Biochemist: The target is a Streptosporangiaceae protein containing an intracellular proteinase inhibitor BsuPI domain, and the binder is a nanobody. Where do they meet?

Target sequence: MDAISSLSRPYVYVWIEGAYGTETVQLAFTGVGVKPTEDDWRAAEWNTASITREGAEARVLVGPGSPNELPVGTYDVWARVTAPVEQPVMLAGQLPIV

Starting nanobody: QVQLVESGGGLVQAGGSLRLSCAASGLTIRRYGMAWFRRAPGKEREFVAAINPSGTDTYYADSVKGRFTISRDHAKNTVSLQMNSLRPEDTAVYYCAAARVFMSGSAYREGAYSYWGQGTRVTVSA

In silico complex, binder last:
């Protein structure tokens, strides 16, 4: 049973609590249970229409022809926000690519 | 303890309208992509509609496009499905679902969602 899969070029969305939507934001896609290394971080963008006092939504384009091609597999998705002093890192959840 | 509770189902005549609501507790829907699925008698559960965490993007099954509208209310921590121009084939149990990481290309897949409600029954009579 094939569905939309690794051949697609979808956005991956992650809401990030407390973000202003002006910081540098990155997502990482790792094997399940694997922590990201520096080479895993992918540039992401803020969905500017999402920005509120409570946070903002990051997104990254994945799939063939995007900067972030992901082979078939299940991934842990991480977010990293870089502010002047702090750089919080959080595990957002799992993402299956079929 | 995450809980999604659907409400608003009932019996309605064809051509009528219903608004379903999904109240979340134990999670803040702002963080989640949200979706509605439905299961008609004797059939597999199928995708109806989805919305990304911020609410800027919505997705619909072809069978409901133009008739159904998904929306979210972060203050009430609810997601809703406005169903207009109902048809007998819309008869089903409707389920709310949530995904912490939302990918637009897989929003139609049950496997994309980690949390599910118990469902609310909608019956559309001819």
């Amino acid at each position: 049973m094939d569905a939309i899969s690794s051949l697609s070029r979808p956005y991956v969305y992650v809401w990030i609590e407390g973000a202003y939507g002006t910081e540098t934001v990155q997502l990482a896609f790792t094997g399940v249970g694997v922590k990201p290394t520096e080479d895993d971080w992918r540039a992401a963008e803020w969905n500017t229409a999402s920005i509120t006092r409570e946070g903002a939504e990051a997104r990254v384009l994945v799939g063939p022809g995007s900067p972030n091609e992901l082979p078939v597999g299940t991934y842990d998705v991480w977010a990293r926000v870089t502010a002047p002093v702090e750089q919080p890192v959080m595990l957002a959840g799992q993402l299956p690519i079929v | 303890q995450v809980q999604l509770v659907e409400s608003g189902g009932g019996l309605v005549q064809a051509g009528g309208s219903l608004r379903l609501s999904c109240a979340a507790s134990g999670l803040t829907i702002r963080r989640y992509g949200m979706a509605w699925f439905r299961r008609a008698p004797g059939k597999e559960r199928e995708f109806v509609a989805a919305i990304n965490p911020s609410g800027t993007d919505t997705y619909y099954a072809d069978s409901v496009k133009g008739r159904f509208t998904i929306s979210r209310d972060h203050a009430k921590n609810t997601v809703s499905l406005q169903m207009n121009s109902l048809r007998p084939e819309d008869t089903a149990v409707y389920y709310c679902a949530a995904a912490r990481v939302f990918m637009s290309g897989s929003a139609y897949r049950e496997g994309a969602y980690s949390y599910w409600g118990q469902g609310t029954r909608v019956t559309v009579s001819a």

Structural biologist: On a set of target strands and nearby loops. Every structure and binding verdict here comes from computation, not experiment. With each chain numbered sequentially, the binder's CDR3 pairs with the backbone of target Tyr11 and Tyr13, CDR2 sits by target Tyr13 and Glu57, and CDR1 reaches target Trp15, Glu17 and Glu54.

Biochemist: Binder Gly105, in CDR3, grazes target Ile4 and Pro10. Would Gly105→Leu improve predicted binding?

Structural biologist: No, it's a lateral change. Leucine rests against target Pro10, apparently adding little. The starting design remains the incumbent, our best so far.

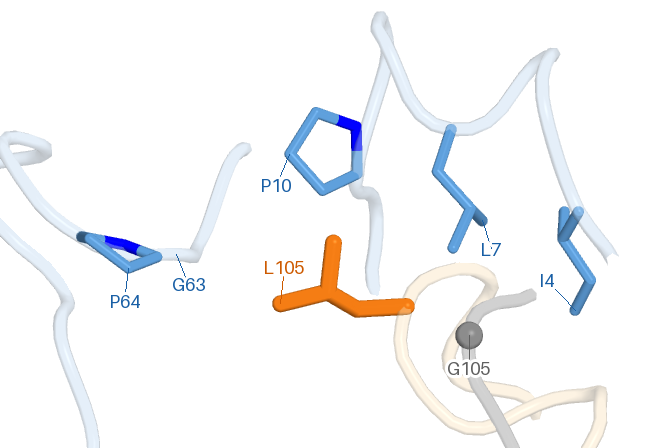
Gly105→Leu, with the old side chain gray, the new one orange, and target residues including Ile4 and Pro10 blue. Throughout, dashed lines are the polar contacts of just the one model drawn; the text goes by what most predictions agree on, which may be fewer bonds.

Biochemist: Binder Phe102, in CDR3, lies against target Tyr13, and their backbones hydrogen-bond. Would Phe102→Val bind more weakly or more strongly?

Structural biologist: More weakly, the prediction says. No reliable pose emerges, but a short, branched valine probably cannot cover the tyrosine as a ring does.

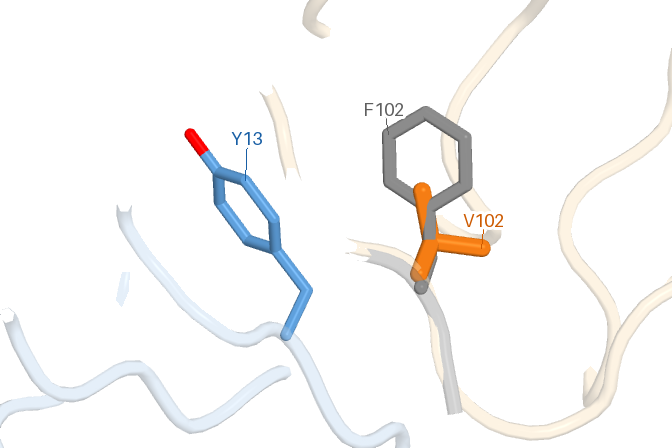
Phe102→Val beside target Tyr13.

Biochemist: Back at binder Gly105, with its faint contacts, compare Gly105→Ser with the incumbent: which binds more tightly?

Structural biologist: Neither; they are predicted to be equivalent. Serine meets target Ile4 and Pro10, but binder Pro53 loses target Tyr13, and the binder's Ser104 side chain loses its hydrogen bond to target Tyr11. Gains and losses may cancel.

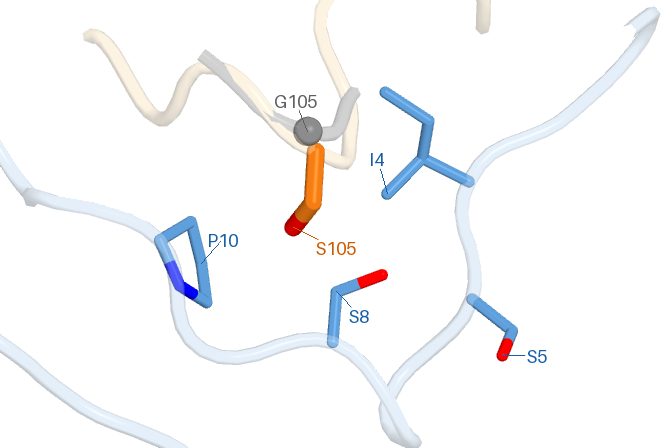
Gly105→Ser with target Ile4, Ser5, Ser8 and Pro10.

Biochemist: In the incumbent, that Ser104 bonds to the backbone of target Tyr11 through both backbone and hydroxyl. Does Ser104→Lys bind more tightly?

Structural biologist: No; predicted binding is weaker. The pose is uncertain, though lysine lacks the hydroxyl and is probably too long to replace such a close-range bond.

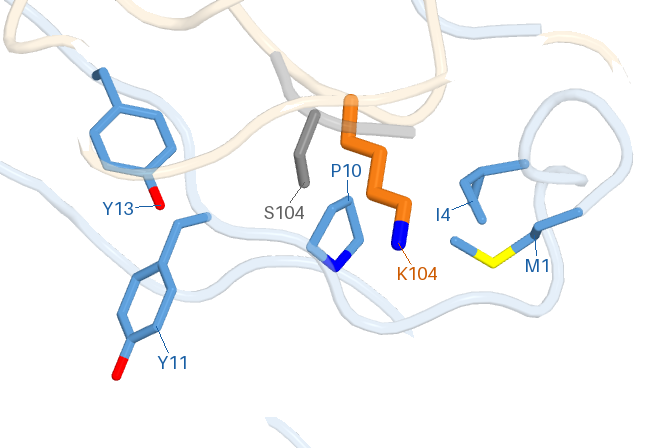
Ser104→Lys with target Pro10, Tyr11 and Tyr13.

Biochemist: Binder Arg30, in CDR1, leans on target Trp15 and forms a salt bridge with Glu54. Does Arg30→Asn reduce binding?

Structural biologist: Yes, it reduces predicted binding, and leaves no dependable pose. Asparagine has no charge and less reach, so either interaction could be what is missed.

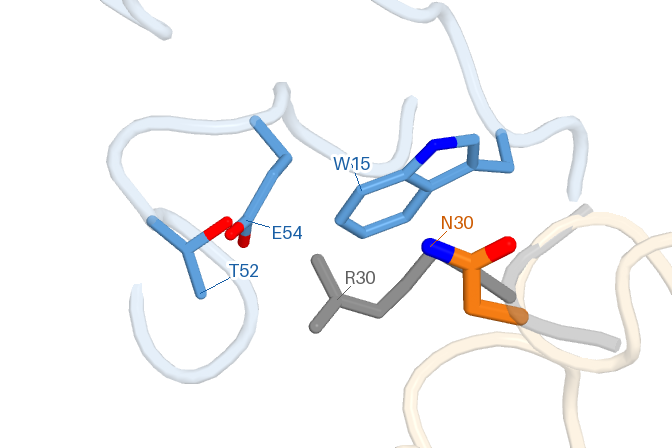
Arg30→Asn with target Trp15, Thr52 and Glu54.

Biochemist: Binder Met103, in CDR3, nestles among target Pro10, Val12, Leu95 and Ile97. Does Met103→Phe strengthen the hold?

Structural biologist: Yes, it greatly strengthens predicted binding. Phenylalanine contacts target Pro10, Tyr11, Val12, Val62 and Ile97, while binder Tyr59 picks up target Ile4. A broad, rigid ring probably fills this hydrophobic patch better than flexible methionine. This variant becomes the incumbent.

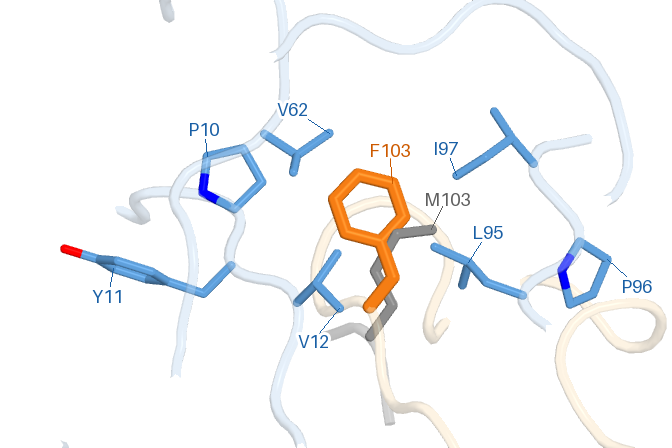
Met103→Phe among target Pro10, Tyr11, Val12, Val62 and Ile97.

Biochemist: Binder Thr28, in CDR1, has no consistent target contact. Would swapping the incumbent for Thr28→Arg improve our hit?

Structural biologist: No, it's predicted to be a sideways move. Arginine finds no steady partner either. Binder Tyr59 loses target Ile4, and binder Arg100 its hydrogen bond to target Ala92, at no evident cost.

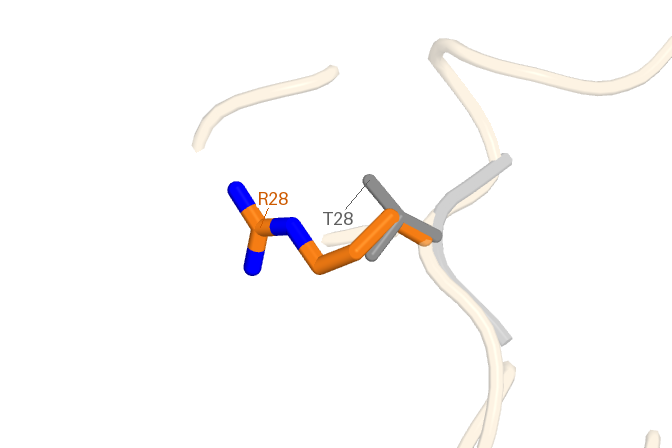
Thr28→Arg, with no target residue near enough to draw.

Biochemist: Binder Tyr108, in CDR3, touches target Ala3. Would Tyr108→Asp bind more weakly or more strongly?

Structural biologist: Probably neither; the predictions are roughly equal, so tyrosine stays. Aspartate makes no lasting contact, suggesting the Ala3 contact is worth little. Elsewhere, CDR2 gains some packing, while hydrogen bonds from binder Ser54 to target Asn47 and binder Arg100 to target Ala92 disappear.

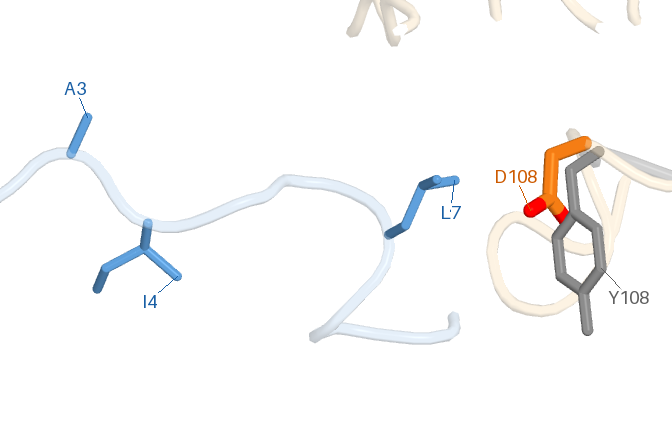
Tyr108→Asp with target Ala3, Ile4 and Leu7.

Biochemist: Binder Asn52, in CDR2, sits against target Tyr13 and hydrogen-bonds to Glu57. Which binds more tightly, Asn52→Gly or the incumbent?

Structural biologist: The incumbent, by a wide predicted margin. The variant cannot be placed reliably. Glycine presumably forfeits both interactions and may loosen the loop.

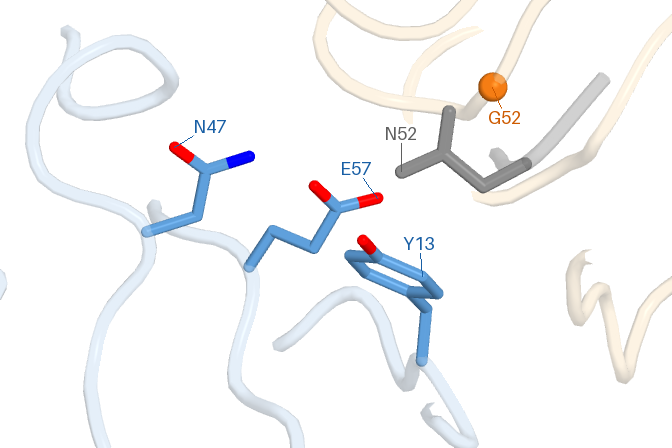
Asn52→Gly with target Tyr13, Asn47 and Glu57.

Biochemist: Binder Arg100, in CDR3, rests on target Ala92 and hydrogen-bonds to its backbone. Does Arg100→Trp bind more tightly than the incumbent?

Structural biologist: No; computed binding is far weaker. Without a trustworthy pose, I can only infer that a bulky indole fits poorly where arginine can bend.

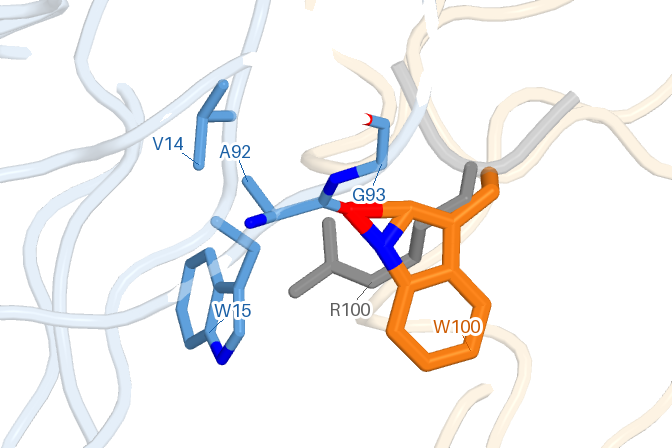
Arg100→Trp with target Val14, Trp15, Ala92 and Gly93.

Biochemist: Take binder Phe102 again, still paired with target Tyr13. Does Phe102→Ser reduce binding?

Structural biologist: Yes, predicted binding falls sharply. The new contacts are unclear, but a small polar side chain would give up most of the packing against the tyrosine.

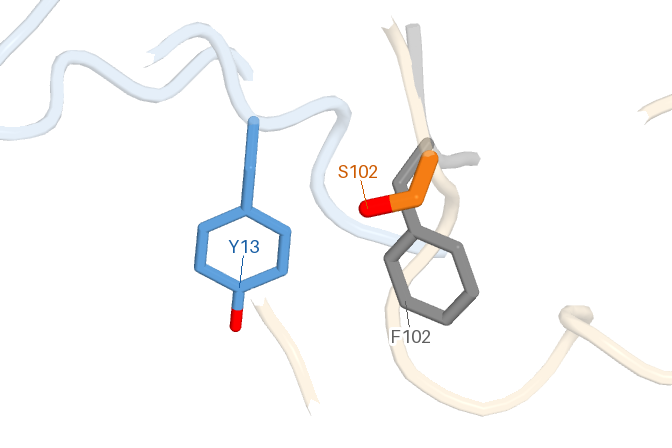
Phe102→Ser beside target Tyr13.

Biochemist: At that same contact with target Tyr13, does Phe102→Met strengthen the binder's grip?

Structural biologist: No, modelled binding gets much weaker, again with no convincing pose. Since valine, serine and methionine all fall short, hydrophobicity alone seems insufficient. The flat aromatic ring probably matters.

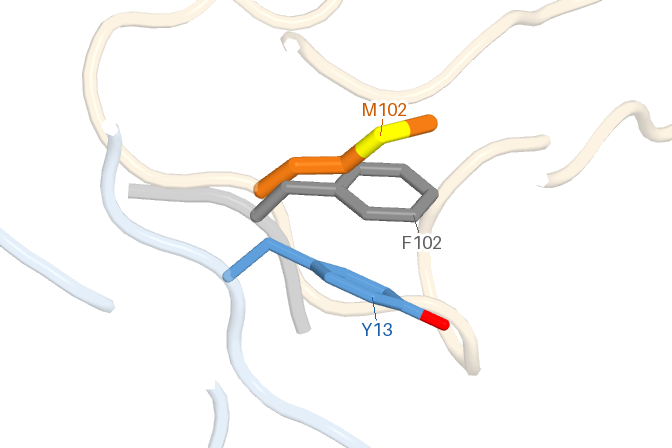
Phe102→Met beside target Tyr13.

Biochemist: Binder Pro53, in CDR2, contacts target Tyr13 and Glu57. Would adopting Pro53→Ile improve our hit?

Structural biologist: No, it's a large predicted setback, with the pose unresolved. Proline restricts the backbone and may hold its CDR2 neighbours in position for hydrogen bonding, which isoleucine might not.

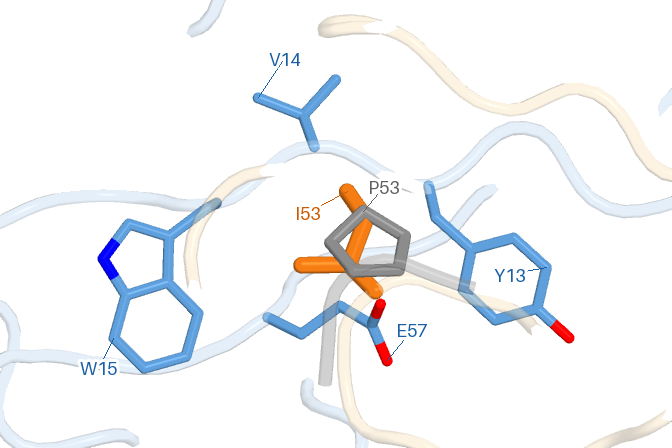
Pro53→Ile with target Tyr13, Val14, Trp15 and Glu57.

Biochemist: Binder Ser106, in CDR3, only brushes target Pro96. Would Ser106→Gln bind more weakly or more strongly?

Structural biologist: More strongly, by prediction, and it joins Phe103 in the incumbent. Glutamine lies against target Ile97 and hydrogen-bonds to the backbone of Val98, probably thanks to its longer reach. Binder Tyr108 trades target Ala3 for Ile4, which the binder's framework Phe47 also meets. Binder Arg30 loses its salt bridge to target Glu54, so that bridge appears dispensable here.

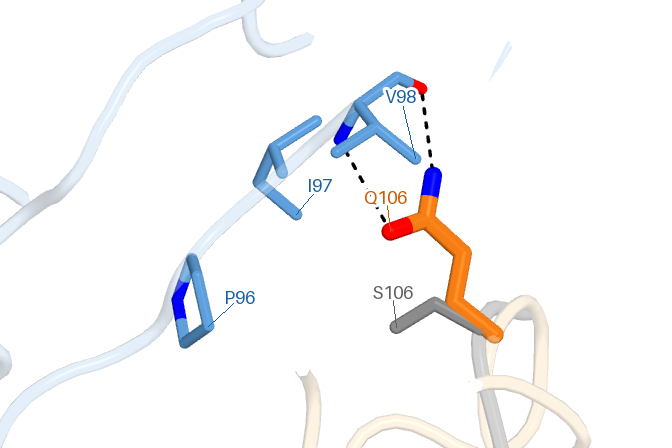
Ser106→Gln with target Pro96, Ile97 and Val98.

Biochemist: Binder Tyr108 now lies against target Met1 and Ile4. Compare Tyr108→Asp with this incumbent: which binds more tightly?

Structural biologist: The variant is predicted to, and becomes the incumbent. Aspartate hydrogen-bonds to the backbone of target Asp2, despite their like charges. Binder Gln106 adds a bond to the target's Pro96 backbone and packing with Val98, and binder Thr56 gains target Ser50. Binder Pro53 and Phe103 lose contact with target Glu57 and Leu95, respectively. The same substitution is neutral in the earlier trial, where the only difference is serine at 106, so its benefit seems to depend on Gln106.

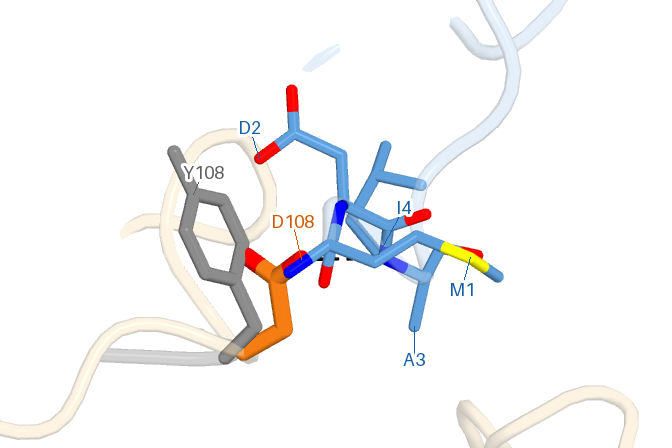
Tyr108→Asp with target Met1, Asp2, Ala3 and Ile4.

Biochemist: Binder Thr28 still has no steady partner. On this background, does Thr28→Arg bind more tightly?

Structural biologist: No, predicted binding is essentially unchanged, and threonine stays. Arginine now forms a salt bridge with target Glu17, but the contacts don't explain why that brings no gain.

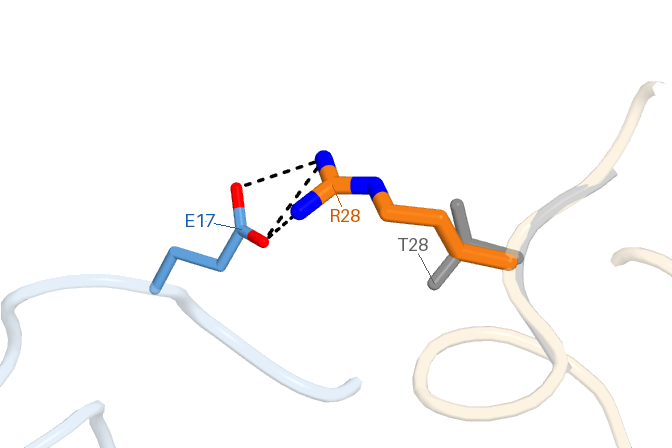
Thr28→Arg beside target Glu17.

Biochemist: Which design comes out best overall?

Structural biologist: Met103→Phe/Ser106→Gln/Tyr108→Asp, which has a confidently modelled interface and is predicted to bind far better than the start.

Its sequence: QVQLVESGGGLVQAGGSLRLSCAASGLTIRRYGMAWFRRAPGKEREFVAAINPSGTDTYYADSVKGRFTISRDHAKNTVSLQMNSLRPEDTAVYYCAAARVFFSGQADREGAYSYWGQGTRVTVSA

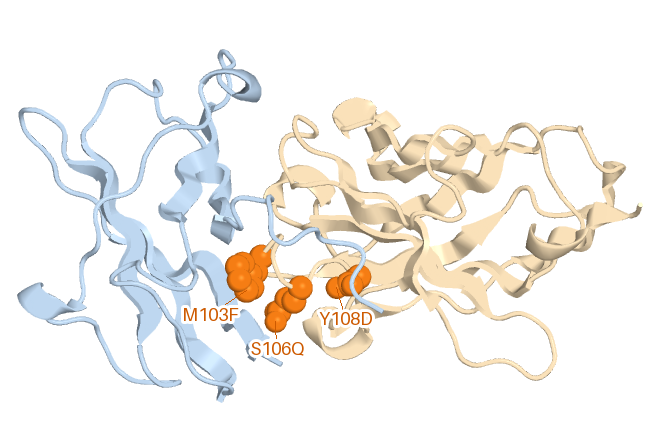
The whole final complex, with the target pale blue, the binder pale orange, and binder Phe103, Gln106 and Asp108 as orange spheres.

Biochemist: So what does this target want from a binder?

Structural biologist: The predictions favor a CDR3 paired with the target strand at Tyr11 and Tyr13. On the binder, that means an aromatic ring at 102, phenylalanine at 103 for the hydrophobic patch, and a small hydroxyl side chain at 104. They also favor Gln106 and, alongside it, Asp108, both bonding to backbone near the target's chain ends. Binder Asn52 and Pro53 are worth keeping by target Tyr13, as are the long, flexible arginines at 30 and 100, although each is compared with only one alternative.

They disfavor removing the ring at 102, lysine at 104, tryptophan at 100, asparagine at 30, and stripping CDR2 of its Asn52 side chain or Pro53 constraint. Extra contacts from binder positions 28 and 105 bring no predicted benefit.